The target was a VOC family protein from Alphaproteobacteria. Its binding site was a stretch of β-strands bordered by loops.

Target sequence: MRGLTPYFEVFDMNASLAFYRDQLGFEVLFASPEVQTAEGRFSHFVHLARDGAELMLNTAYDSNERPAQRSEPRWQGCRHTALYIACDDVVGMQAEITAKGLNAPTPATTGYGFLAFSISDPDGHGVVFQQPGSAALA

Starting minibinder, 68 residues: RRRREQTLSAPIDRRRKADGETVRFLFSLRARRDGDRIEVDARVSDPDDPEAREWLEAFERQARELLA

The two are predicted to dock like this:
């Protein structure tokens, strides 16, 4: 097994890119050609990566163009999905993404002894940054 | 720093309200650098669809840029 690439359905690609690309520092590897709509200019598919972590995003709604309001039944499952991202410096990560405009909570020790903080993406997917456990974690 | 290879293999759903059809494109792309050459093998399940062709061409260009 050589990797894992989550595939997320997203309502508003520009909001997802503001989160993952602009604030979390993911790089765009592939993007479908942009379409021009009443809701703006965006790609229907984007493939992202940072430090070997990869993520695919695909717009999803019940019409050719994005409606003004998301359909809550379609998005309810997102709140039960989370990415756990191991990093070497959770405090530094929180400071980096806060400097890029994302309101991230102060890292705290979890019930399982890791230093971590949690945020939500625009569709409600959880994103948890945590520092790997060691004998020095207290 | 310089990527030696890159892949993309995914189904992508595209809804086309004009004809009421939901279409799924299956993309497979493998790109690798061999010395100074970049080899790209890019395919899609419906190669005659104009939108699928446009996407495939975009992904091929982006793969070459990533490995350059």

At the outset, the binder's first strand and first helix lay against target F30 and F45. The helix also reached the target loop containing S32 and P33, while the strand made backbone hydrogen bonds to target Y7 and N58.

All structures and effects on binding here were computed, so they are plausible estimates rather than measurements. Each design was made from, and compared with, the best one so far, called the working design.

## Design 1: D13->G

Binder substitution D13->G was predicted to be tolerated, with no real gain, and was not kept. In the first strand, D13 had placed its negative charge near target E9. Glycine removed that pairing and preserved the backbone hydrogen bond to target N58, while binder R14 and T22 gained contact with target D62. Removing the charge this way was apparently not enough to help.

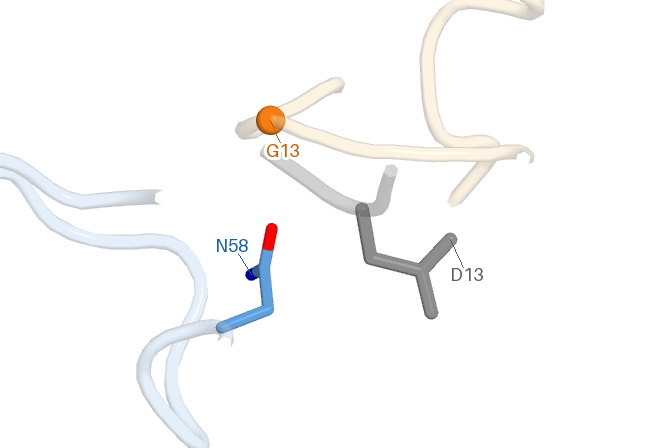
Binder D13->G beside target N58, with the old binder laid onto the new pose, the old side chain in gray, the new residue in orange and the target in blue. Throughout, dashed lines are the polar contacts of just the one model drawn; only those that persist from model to model count as bonds in the text.

## Design 2: Q6->V

Predicted affinity increased with Q6->V, which entered the working design. Both residues rested against target F30 from the first strand, but valine is nonpolar and favors strand geometry, so it may have suited this aromatic surface better. Elsewhere, binder A10 met target F45, and binder R14 formed a salt bridge with target D62.

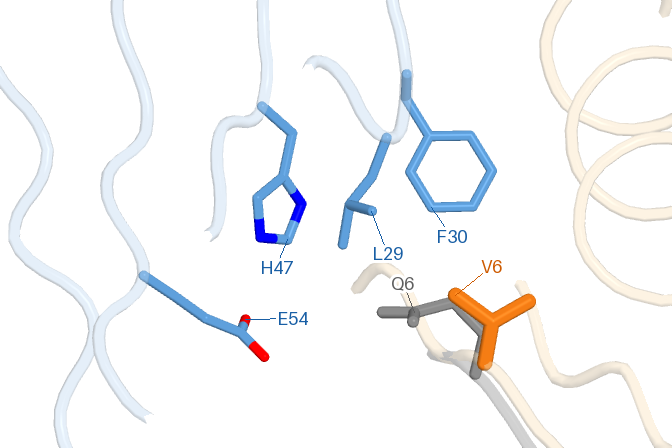
Binder Q6->V with target L29, F30, H47 and E54.

## Design 3: T7->S

T7->S left predicted affinity about the same, and the working design stayed as it was. Threonine and serine alike only grazed target F30 and H47 from the first strand, which suggested that the lost methyl group had contributed little.

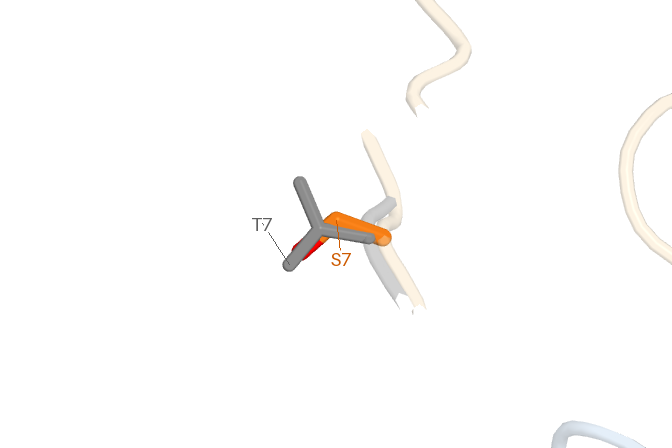
Binder T7->S, with no target residue near enough to be drawn.

## Design 4: T7->S, S9->T and P11->D

Together, the first-strand substitutions T7->S, S9->T and P11->D were predicted to be advantageous, and all were carried forward. Position 7 still skimmed target F30 and H47, position 9 lost its faint contact with target M56, and position 11 went from a backbone hydrogen bond with target Y7 to a glancing touch.

Binder A10 also left target F45, and binder R14 lost its salt bridge. These contacts did not explain the gain. T7->S had been neutral alone, and no single substitution could be credited.

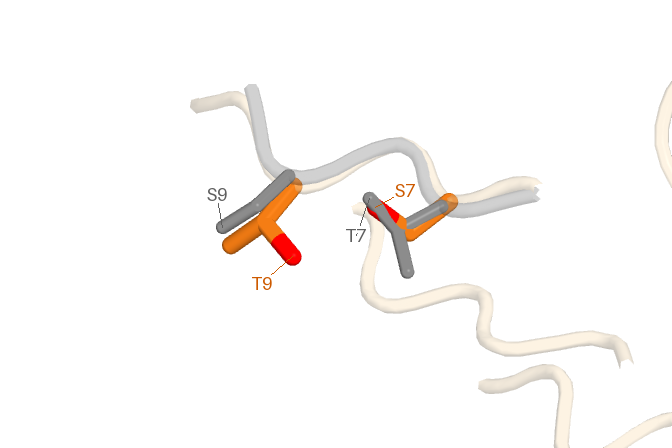
Binder T7->S and S9->T, with no target residue within drawing range.

## Design 5: V6->G, I12->F and F59->Y

Combining V6->G, I12->F and F59->Y was predicted to be very damaging, and the set was discarded. In the strand, G6 lost hold of target F30, while F12 lay on target F45 as isoleucine had. In the helix, F59 had covered target F30, A31, S32 and F45, whereas tyrosine retained only F30 and A31.

The binder shifted, losing the contact of its A10 with target M56 and the hydrogen bond to target N58. The blame could not be assigned to any one substitution.

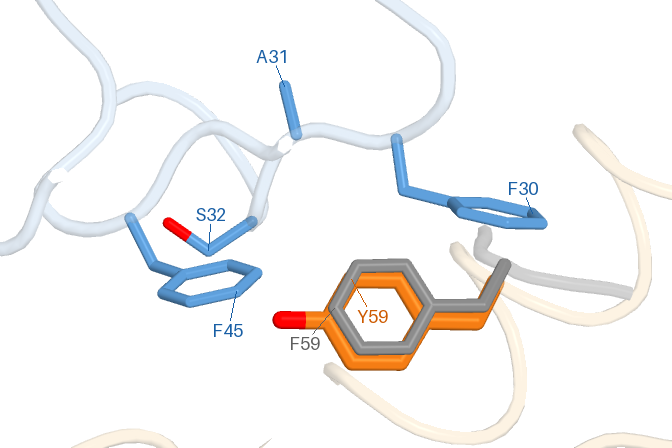
Binder F59->Y with target F30, A31, S32 and F45.

## Design 6: R14->N

With R14->N, predicted affinity decreased, so arginine stayed. Its long side chain had extended from the first strand to lie against target H44. Asparagine merely brushed target D62 and was probably too short to replace that packing.

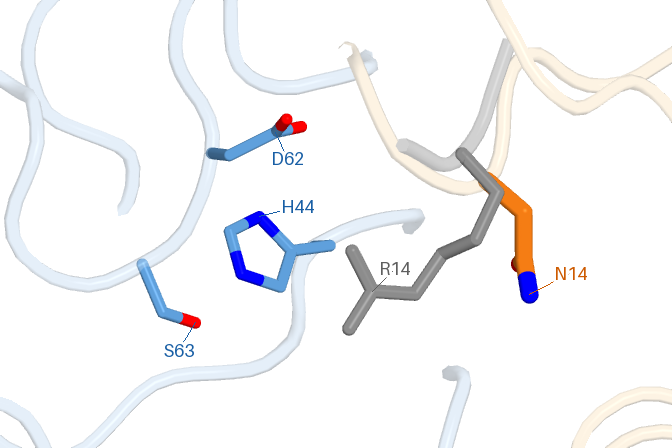
Binder R14->N near target H44, D62 and S63.

## Design 7: L8->G

L8->G was predicted to be severely harmful and was rejected. From the first strand, leucine had nestled among target F30, F45 and H47, but glycine made only marginal contact with F30 and H47. Binder A10 moved from target M56 to F45, and the hydrogen bond to target N58 disappeared. Removing the side chain probably left a gap among the rings and loosened the strand.

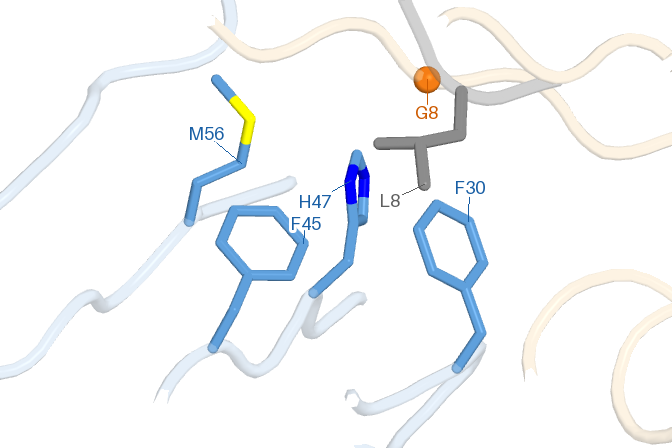
Binder L8->G with target F30, F45, H47 and M56.

## Design 8: L8->D

Predicted affinity fell sharply with L8->D, and leucine was retained. Aspartate still touched target F30 and H47 and even hydrogen-bonded to H47, but it lost F45. New contacts from binder R14 and R15 to target H44 and N64 did not make up the difference. Taken with glycine, this suggested that position 8 needed nonpolar bulk, and that a hydrogen bond could not repay the cost of taking a charge out of water.

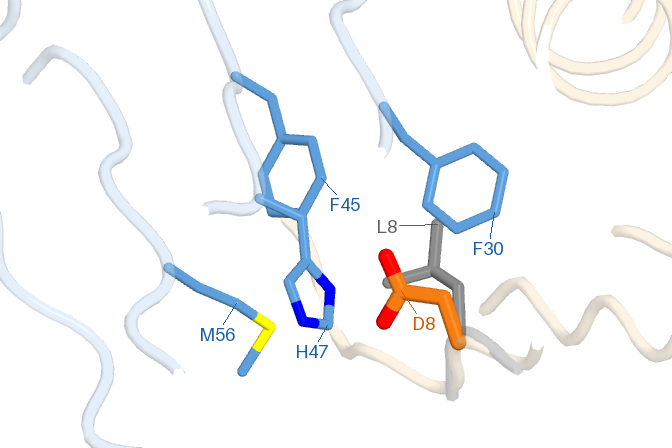
Binder L8->D with target F30, F45, H47 and M56.

## Design 9: A63->Y

The helix substitution A63->Y was predicted to be highly damaging and was dropped. Tyrosine met target F30 as alanine had, and binder L8 gained target M56, but binder V6 lost target F30 and binder F59 lost target F45. The large ring may have crowded its neighbors away from their partners.

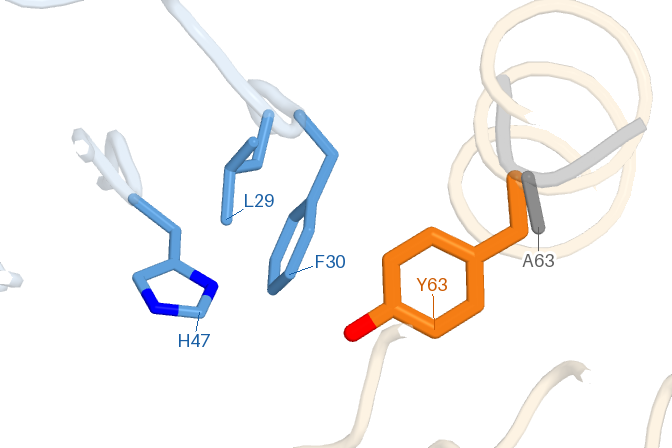
Binder A63->Y beside target L29, F30 and H47.

## Design 10: F59->M

F59->M brought a large decrease in predicted affinity and was not adopted. Methionine preserved this helix position's contacts with target F30, S32 and F45, losing only A31. So modest a change hardly explained the size of the effect, although a flexible chain may have filled the space less well than a rigid, flat ring.

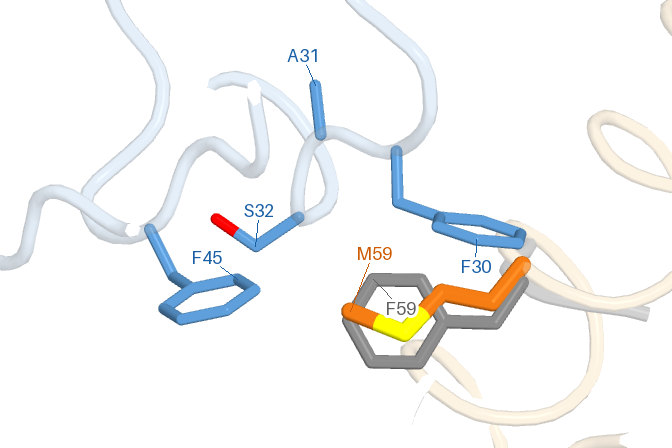
Binder F59->M with target F30, A31, S32 and F45.

## Design 11: L66->Y

Near the end of the helix, L66->Y was predicted to be harmful, and the working design kept leucine. Both side chains leaned on target L29, and tyrosine added a hydrogen bond to target E27. The contacts gave no clear reason for the decline, though an exposed hydrogen bond often adds little because water competes for it.

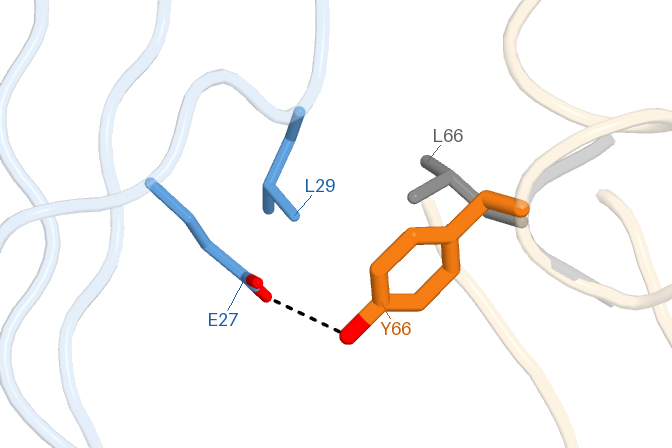
Binder L66->Y beside target E27 and L29.

## Design 12: F59->L

Predicted affinity decreased with F59->L, which was set aside. Leucine held on to target F30 but lost A31, S32 and F45. The binder shifted, gaining contacts with target Y7, L29 and M56 while its V6 and L8 came off target F30. Nonpolar character alone seemed insufficient without phenylalanine's reach and shape.

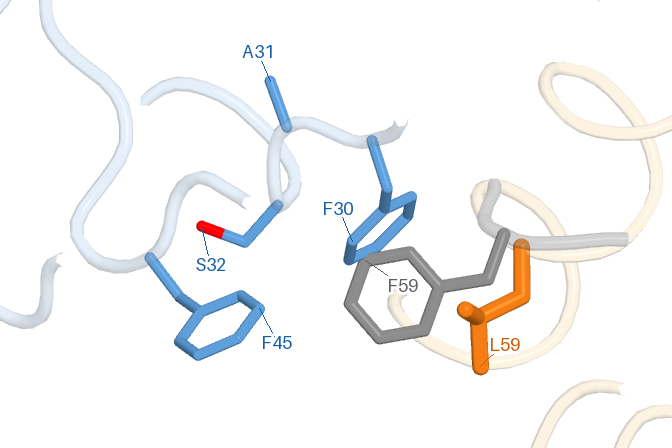
Binder F59->L with target F30, A31, S32 and F45.

## Design 13: F59->H

F59->H was predicted to be strongly damaging, so phenylalanine remained. Histidine stayed against target F30 and A31 but no longer reached S32 or F45, and a new hydrogen bond from binder R14 to target H44 did not compensate. Although aromatic, histidine is smaller and more polar, and probably matched this patch poorly.

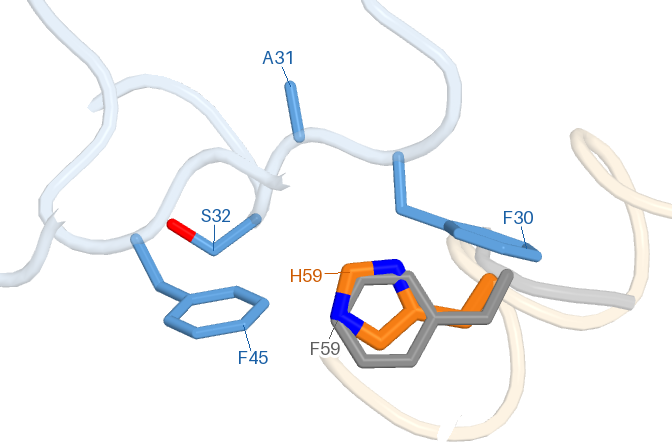
Binder F59->H with target F30, A31, S32 and F45.

## Design 14: A10->G

A10->G lowered predicted affinity greatly and was not carried forward. Alanine had rested on target M56, whereas glycine had no lasting contact with the target. The cost may have come from the lost packing, from greater flexibility in the first strand, or both.

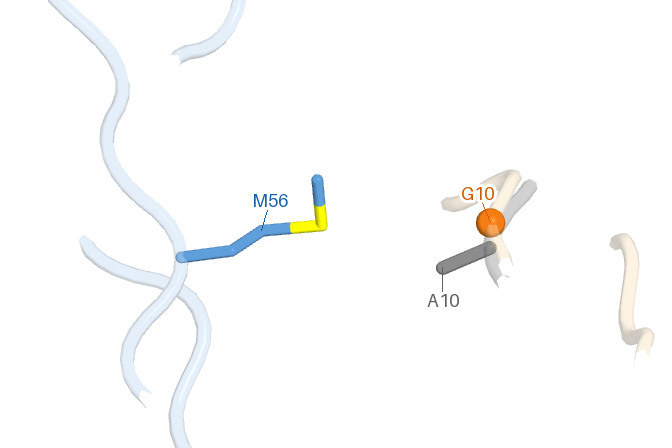
Binder A10->G beside target M56.

## Design 15: F59->I

The substitution F59->I was predicted to be very harmful, leaving the working design unchanged. Of phenylalanine's partners, isoleucine reached only target F30. The binder's strand also lost its A10 contact with target M56 and its hydrogen bond to target N58. A side chain branched close to the backbone apparently could not span the surface that the ring had covered.

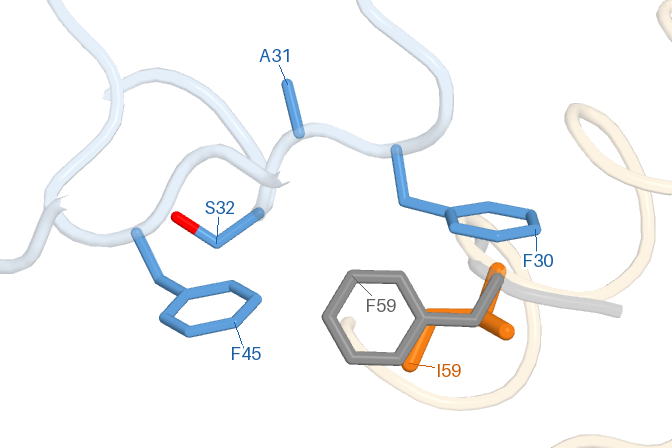
Binder F59->I with target F30, A31, S32 and F45.

## Design 16: D13->P

D13->P was predicted to be helpful and joined the working design. Proline removed the negative charge near target E9, kept the backbone hydrogen bond to target N58 and added packing against target Y7. Binder R14 and R15 gained hydrogen bonds to target H44 and N64, respectively, and binder R16 met target E9, although binder A10 left target M56.

Glycine had also removed the charge, in an earlier background, without benefit. Proline's advantage therefore more likely involved its packing or its restraint of the backbone, which may have positioned the following arginines.

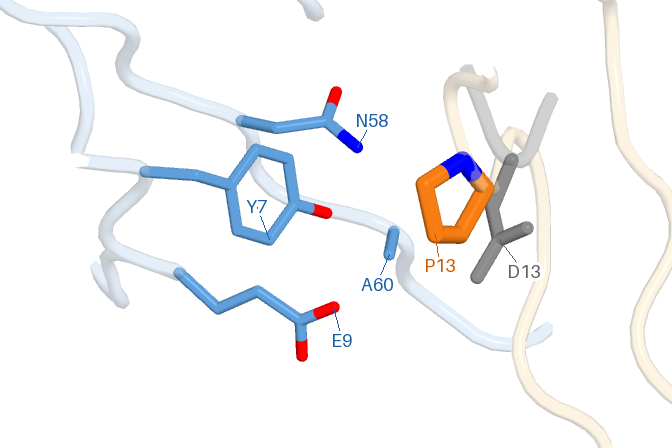
Binder D13->P with target Y7, E9, N58 and A60.

## What the predictions favored

Design 16 was the best overall, carrying Q6->V, T7->S, S9->T, P11->D and D13->P. It was predicted to bind far better than the starting design, and its interface was modelled with confidence.

Final sequence: RRRREVSLTADIPRRRKADGETVRFLFSLRARRDGDRIEVDARVSDPDDPEAREWLEAFERQARELLA

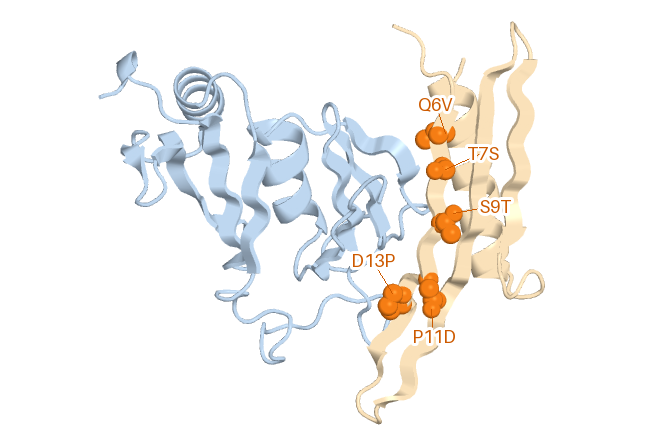
The final complex, with the target in pale blue, the binder in pale orange and the side chains that differ from the start as orange spheres.

The predictions favored a closely fitted nonpolar surface over target F30 and F45. On the binder, this meant leucine at position 8, valine over glutamine at 6, a small residue at 63 and phenylalanine at 59, where every replacement tried fared worse. Binder I12, W55 and Q62 also lined this patch, and binder R3 paired with target E27, but none was tested alone.

Toward the target's polar loops, the predictions favored proline at binder position 13 and arginine at 14, with binder R15 hydrogen-bonding to target D62 and N64 and binder R16 forming a salt bridge with target E9. They argued against glycine at binder positions 8 and 10, a negative charge among the target's aromatic rings, and tyrosine at binder positions 63 and 66, even when a substitution offered a new hydrogen bond.